# An antibody Fv against a DNA damage-inducible protein

The starting design is an antibody Fv modelled against a DNA damage-inducible protein from Enterobacteriaceae.

Target: MRINITLDKEQKIGQQIVDAFQNELTRKVRCAFPTTRVTVKKGSVTGVELLGFDKESDREALDGILQEVWEDEGWR

Starting design: VH: QVQLQQSGAEVKKPGESLKISCEASGYDIYALYIGWVRQMPGKGLEWMGIIYIRRGTTRYSPPFQGQVTITADRSITTAYLEWSSLKASDTAMYYCARGANPGNPNLLDPWGQGTLVTVSS VL: DIQMTQSPDSLAVSLGERATINCESSQTLYSSKFEQNLLAWYQQKPGQPPKLLISWASLRKSGVPDRFSGSGSGTSFTLTISSLQAEDVAVYYCQQTYSKVSTFGQGTRLEIK

Predicted structure:
Amino acid sequence: MRINITLDKEQKIGQQIVDAFQNELTRKVRCAFPTTRVTVKKGSVTGVELLGFDKESDREALDGILQEVWEDEGWR
Amino acid sequence: QVQLQQSGAEVKKPGESLKISCEASGYDIYALYIGWVRQMPGKGLEWMGIIYIRRGTTRYSPPFQGQVTITADRSITTAYLEWSSLKASDTAMYYCARGANPGNPNLLDPWGQGTLVTVSS
Amino acid sequence: DIQMTQSPDSLAVSLGERATINCESSQTLYSSKFEQNLLAWYQQKPGQPPKLLISWASLRKSGVPDRFSGSGSGTSFTLTISSLQAEDVAVYYCQQTYSKVSTFGQGTRLEIK
């Protein structure tokens, strides 16, 4: 299972923030999906690619995890 | 690339219901936040609330909690702002705007063109 | 709620001169995890939606002219226009993006003297 995140390069967020996001997302995802690889890169449009999350219940669990990491006070 | 298209201007009477829309294009639904901002005539910007489109989960500024409802239809990537009973004091320009990711979802860029709502008898 | 207070409410500055707008928050906007301040600046010209100028207190959005700069930390922030141009006539707003419940400053009207 893989999660590929693209962050919009025009936001010009620092690499420190990118690394913190990747580390936190990896940690939370692996609590539910232990072998998942998370990659984060800068590109033209912010996006999320999910590979190997074929069940709708898996995608729904991941939606909650993504929202928590997008918003989580724990990395503020 | 990300574009927000709002529904057209509205002229309503007090007590009527209203639902205005903000359609997003050029985005990824897993990363899409839409915020709503009110600007009363001649006044400043007021943050109303935000929605995560994928899950339909919301947060409101306290003055707006229970006064409006923010919803979404993720199948057409559209956020809505809804009143069950309009008041004359709801007369304002209403903007939607996309929230930034990660870690700063209340940062708003880009903005929609605005929807003017006029409530008068 | 975090209260945001701008000063002045309005100012007039001659073309080519420096304009300075201040924003104070009732609480710190500094995140130790990000090592950044969660403060934004917006410009609103008459009849237009607002547009983002500065994020993270000092990060200029792509396409925003170099004469716009943001500075400050904690509770005190400044937007500076180093050489005022005619097209800079607008209302400027600060916004804290620190709390889950965001707030704007009341706005500062900038005019040509």

Nobody has measured binding here: every structure and outcome is a computed prediction. H: and L: mark the binder's heavy and light chains, and unprefixed residues are the target's. Numbering runs sequentially along each chain rather than following an antibody scheme.

The heavy-chain loops gather around the target helix carrying Asp63, Gln67, Trp70 and Glu71, with CDR-H1 also reaching the strand at Val48. The light chain lies against Lys12, Ile17 and the C-terminal tail. Each variant is made from and compared with the best design so far, called the reference.

## The heavy-chain loops around Trp70

H:Arg54 forms a salt bridge with Asp63, and the H:Gly103 backbone hydrogen-bonds to Trp70 and Arg76. Can a variant with H:R54K and H:G103R out-bind the reference in the model?

Result: No, it is predicted to fall far short. The complex cannot be placed reliably, so contacts offer no explanation, and neither edit can be blamed alone.

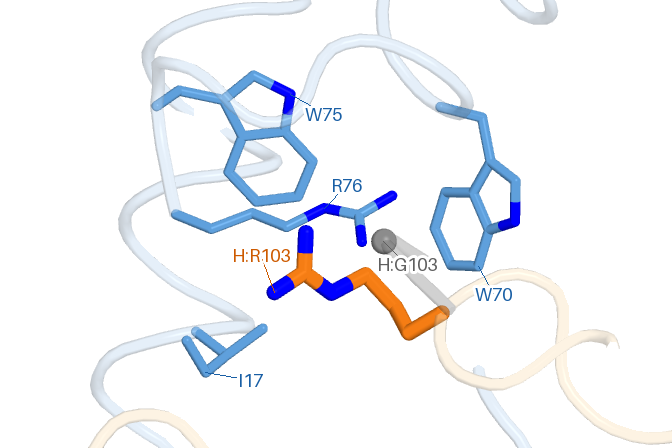
H:G103R, with the old side chain gray, the new one orange, and target residues Ile17, Trp70, Trp75 and Arg76 blue. Each close-up shows one of several predicted models, with close polar atoms joined by dashes; the discussion ignores those that don't recur across predictions.

H:Tyr33, in CDR-H1, rests against Trp70 and Glu71 and hydrogen-bonds to the latter. Is the H:Y33S variant predicted to be a better binder than the reference?

Result: No, it is computed to be poorer. Serine makes no lasting contact and is probably too short to replace the ring and its hydroxyl.

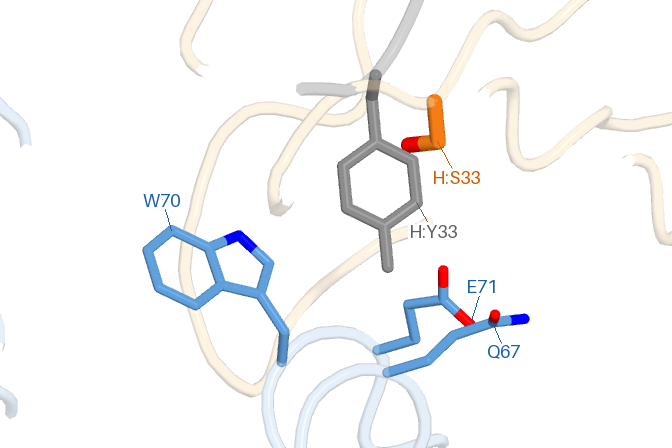
H:Y33S beside Gln67, Trp70 and Glu71.

H:Gly103, in CDR-H3, meets Trp70 and Arg76 through its backbone. Does H:G103S compromise predicted binding?

Result: No, it roughly matches the reference, which stays. Serine only grazes Trp70 and Trp75. Framework residue H:Arg74 gains salt bridges to Glu56, Glu60 and Asp63, perhaps offsetting packing lost elsewhere on Trp70 and Leu7.

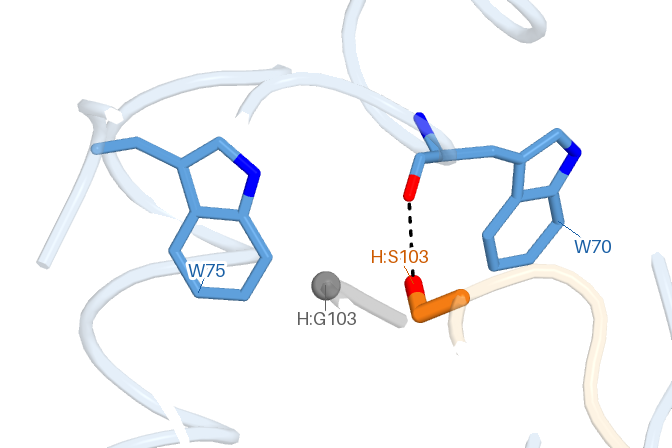
H:G103S beside Trp70 and Trp75.

H:Asp28, in CDR-H1, lies against Gly47 and Val48 and hydrogen-bonds to the Val48 backbone. Can H:D28T out-bind the reference in the model?

Result: No, it is predicted to fall short. Threonine only brushes this stretch, and H:Tyr30 and H:Tyr52 lose contacts with the helix. The aspartate's hydrogen bond may anchor the loop.

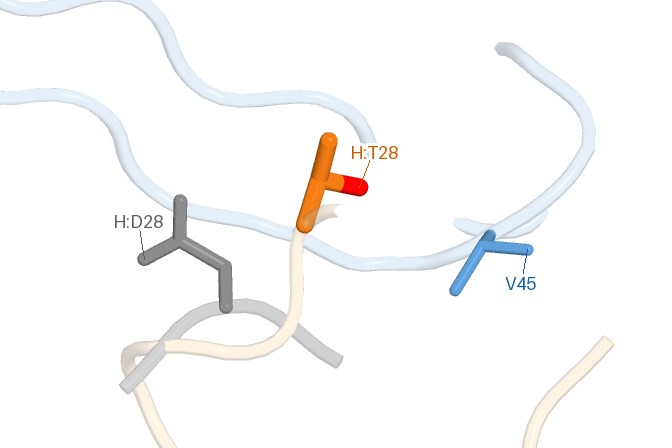
H:D28T near Val45, with the old binder overlaid on the new pose.

H:Gly103 offers Trp70 and Arg76 backbone hydrogen bonds but no side chain. Is the H:G103L variant expected to be a better binder?

Result: Yes, it is predicted to be better and becomes the reference. Leucine nestles against Leu7, Phe21 and Trp70, although three other binder residues lose their packing on Trp70. H:Arg74 gains the same salt bridges as in the serine variant, which only ties, so burial of hydrophobic surface is the likelier cause.

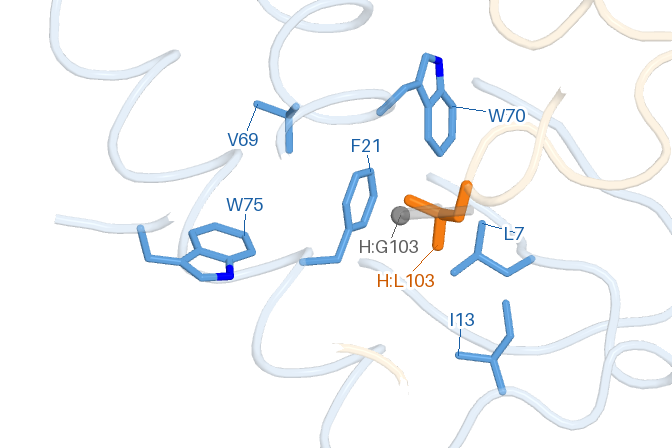
H:G103L among Leu7, Ile13, Phe21, Val69, Trp70 and Trp75.

Neighbouring H:Pro102 now sits against Thr46 and Trp70. Does H:P102I compromise predicted binding?

Result: Yes, modelled binding suffers. Isoleucine keeps both contacts and adds Leu7, but H:Tyr30 loses its hold on Leu66 and Trp70. Proline's rigidity may matter more than the extra packing.

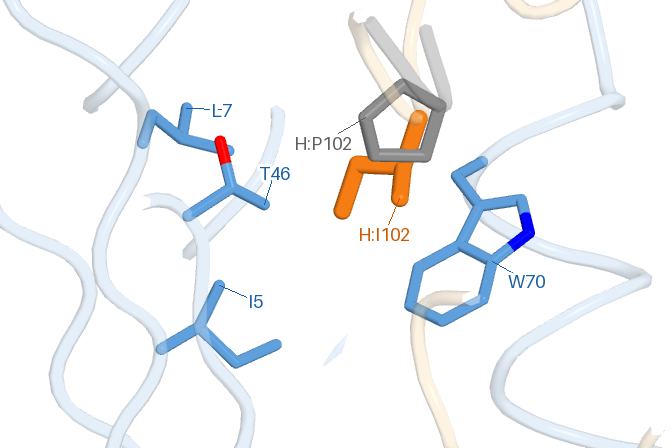
H:P102I beside Ile5, Leu7, Thr46 and Trp70.

## The flanks at Lys12 and Leu50

L:Leu59, in CDR-L2, touches Gln11 and Lys12. Can L:L59N out-bind the reference in the model?

Result: No, the prediction is about a tie, and the edit is dropped. Asparagine stays against Lys12 and hydrogen-bonds to the Glu10 backbone, apparently an even trade for the Gln11 contact.

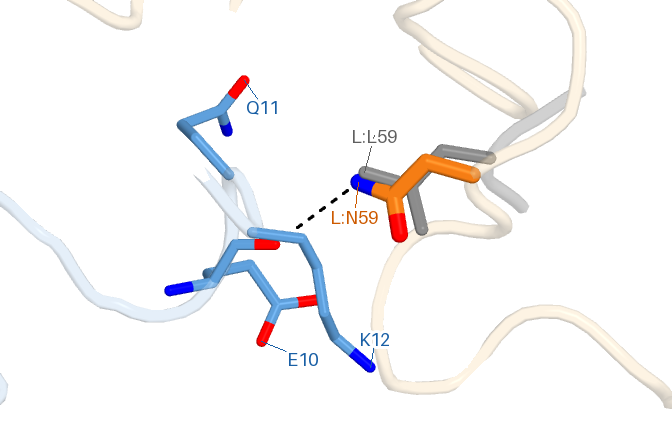
L:L59N beside Glu10, Gln11 and Lys12.

L:Gln36, in CDR-L1, scarcely reaches Lys12. Is the L:Q36R variant predicted to be a better binder?

Result: Yes, it is computed to be better, and the edit is carried forward. Arginine hydrogen-bonds to the backbone of Gln11 and Lys12. Its length and multiple donors probably let it engage carbonyls that glutamine misses.

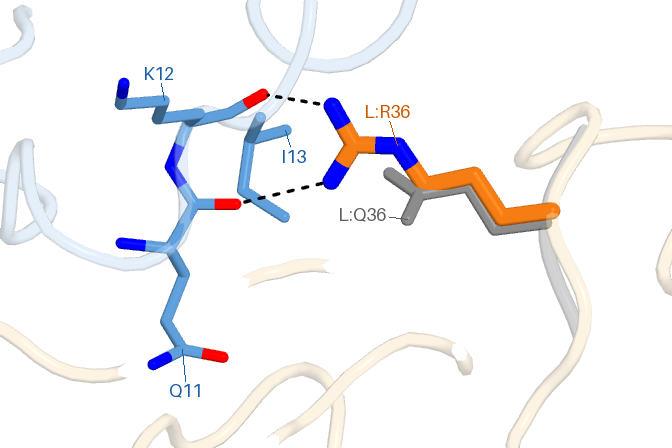
L:Q36R beside Gln11, Lys12 and Ile13.

H:Tyr30, in CDR-H1, contacts Val48, Leu50 and Leu66 and hydrogen-bonds to Arg59 and, through its backbone, Trp70. L:Glu35, in CDR-L1, has no consistent partner. Do H:Y30W and L:E35L together compromise predicted binding?

Result: No, they improve it in the model, and both join the reference. Tryptophan gives up the Arg59 hydrogen bond but keeps the other contacts and spreads over Arg59, Leu62 and Asp63, while L:Leu35 merely skims Gln16. H:Arg55 takes over a salt bridge to Asp63 from H:Arg74. The larger ring plausibly fills the space between strand and helix better, but neither edit is tested alone.

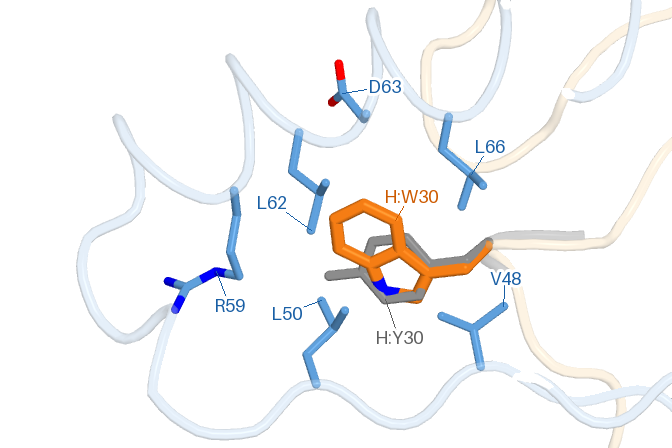
H:Y30W among Val48, Leu50, Arg59, Leu62, Asp63 and Leu66.

## Phe21 and the helix at Gln67

H:Leu103 now lies against Phe21, Trp70 and Trp75. Can H:L103F out-bind the reference in the model?

Result: No, it is predicted to fall far short. Phenylalanine keeps all three partners and adds Leu7, so the contacts do not explain the loss. A broad, rigid ring may fit this site only with strain.

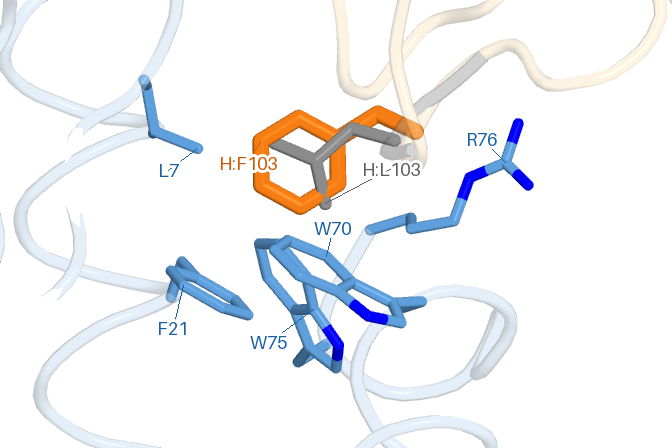
H:L103F among Leu7, Phe21, Trp70, Trp75 and Arg76.

H:Thr57, in CDR-H2, hydrogen-bonds to Gln67. Is the H:T57I variant expected to be a better binder?

Result: No, it is predicted to be much poorer. Isoleucine touches Gln67 without a hydrogen bond, and H:Arg54 and H:Arg55 each lose a salt bridge while H:Arg74 gains two. Covering a polar amide while removing its partner is probably costly.

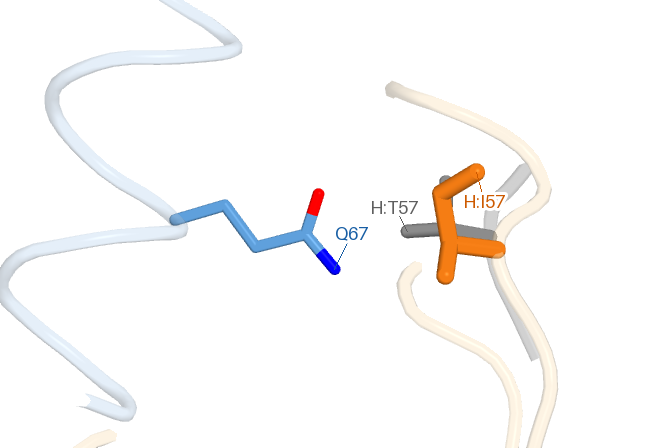
H:T57I beside Gln67.

In the same loop, H:Tyr52 leans on Gln67 and Trp70. Does H:Y52L compromise predicted binding?

Result: Yes, modelled binding drops sharply. Leucine retains only Gln67, and nearby binder residues lose contacts with Asp63, Trp70 and Glu71. The ring seems both to reach Trp70 and to support its neighbours along the helix.

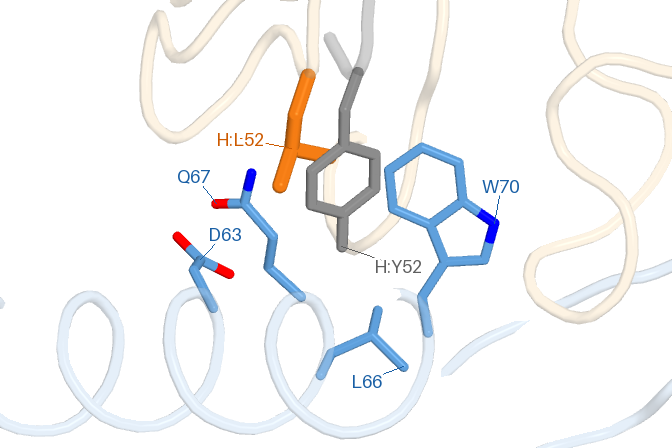
H:Y52L beside Asp63, Leu66, Gln67 and Trp70.

## The tail, the strands and the acidic patch

L:Lys33, in CDR-L1, runs along Glu73, Trp75 and Arg76. Can L:K33Y out-bind the reference in the model?

Result: No, it is predicted to fall short. Tyrosine touches Ile17 and Trp75 but leaves Glu73 and Arg76, and two light-chain hydrogen bonds to Gln11 disappear. A flexible, positive side chain may better suit the tail near Glu73.

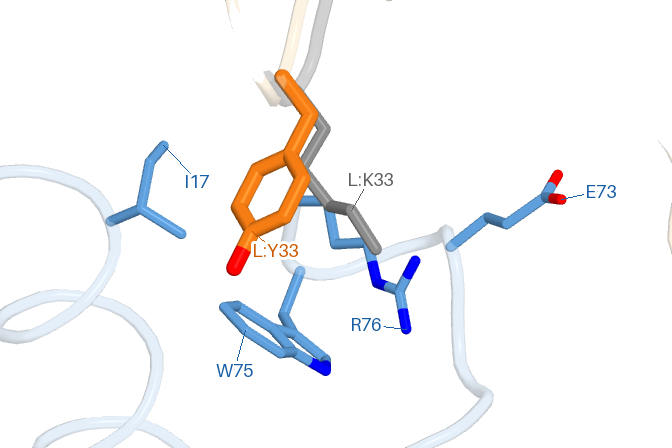
L:K33Y beside Ile17, Glu73, Trp75 and Arg76.

H:Ala31, in CDR-H1, makes glancing contact with Thr46, Val48 and Trp70. Is the H:A31V variant predicted to be a better binder?

Result: No, it is computed to be far poorer. Valine presses on Thr46, and adjacent H:Trp30 loses its backbone hydrogen bond to Trp70. The branched side chain probably nudges the loop out of place.

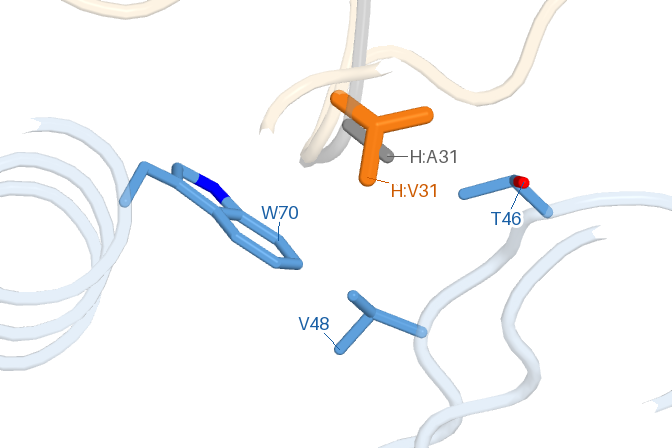
H:A31V beside Thr46, Val48 and Trp70.

H:Asn101, in CDR-H3, rests on Gln11. Does H:N101S compromise predicted binding?

Result: No, it about matches the reference in the model and is not kept. Serine also touches Gln11, suggesting that either small polar residue serves.

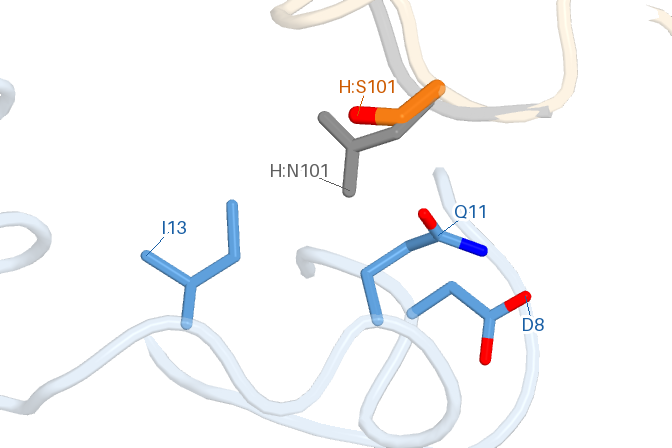
H:N101S beside Asp8, Gln11 and Ile13.

H:Arg54, in CDR-H2, now forms salt bridges with both Glu56 and Asp63. Can H:R54H out-bind the reference in the model?

Result: No, it is predicted to fall far short. Histidine hydrogen-bonds to Asp63 but makes neither salt bridge, and H:Arg55 loses its own, though H:Arg74 gains two. Being shorter and mostly neutral, histidine probably cannot hold both acids.

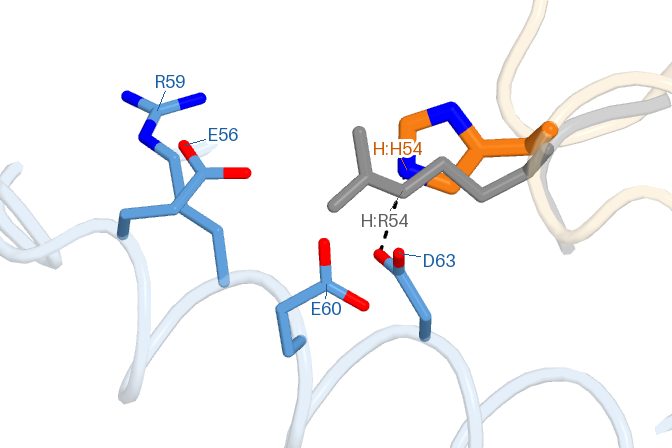
H:R54H beside Glu56, Arg59, Glu60 and Asp63.

## The whole interface

The best design carries H:Y30W, H:G103L, L:E35L and L:Q36R. It is predicted to bind far better than the starting design, and its interface is modelled with confidence.

Final design: VH: QVQLQQSGAEVKKPGESLKISCEASGYDIWALYIGWVRQMPGKGLEWMGIIYIRRGTTRYSPPFQGQVTITADRSITTAYLEWSSLKASDTAMYYCARGANPLNPNLLDPWGQGTLVTVSS VL: DIQMTQSPDSLAVSLGERATINCESSQTLYSSKFLRNLLAWYQQKPGQPPKLLISWASLRKSGVPDRFSGSGSGTSFTLTISSLQAEDVAVYYCQQTYSKVSTFGQGTRLEIK

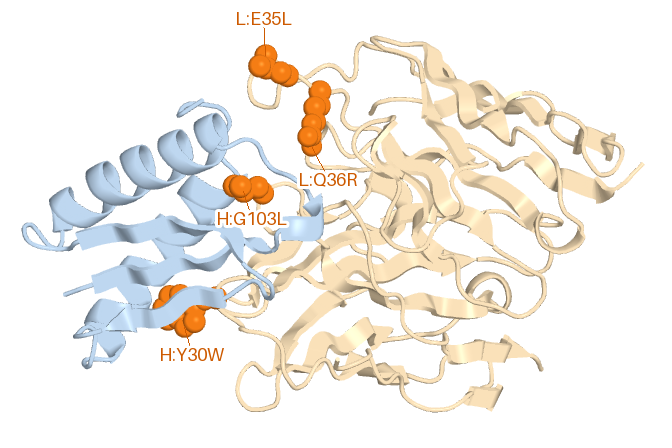
The final complex, with the target pale blue, the binder pale orange, and side chains that differ from the start as orange spheres.

The predictions favor hydrophobic side chains of the proper size at two sites. Against Phe21, Trp70 and Trp75, H:Leu103 outperforms glycine and phenylalanine, while serine offers no gain over glycine. Between Leu50 and the helix, H:Trp30 packs broadly, though its benefit is seen only together with L:Leu35.

Along the helix, they favor aromatic H:Tyr33 and H:Tyr52, a hydrogen-bonding H:Thr57 opposite Gln67, and a long, positive H:Arg54 facing Glu56 and Asp63. At the edges, they favor H:Asp28 and L:Arg36 bonding to the target's backbone and L:Lys33 along its tail. L:Leu59 and H:Asn101 each tolerate the small polar replacement tried.

The models argue against adding bulk at H:Ala31, exchanging H:Pro102 for a branched residue, shortening the two tyrosines, or removing polar partners from the helix. An extra contact alone does not ensure better predicted binding.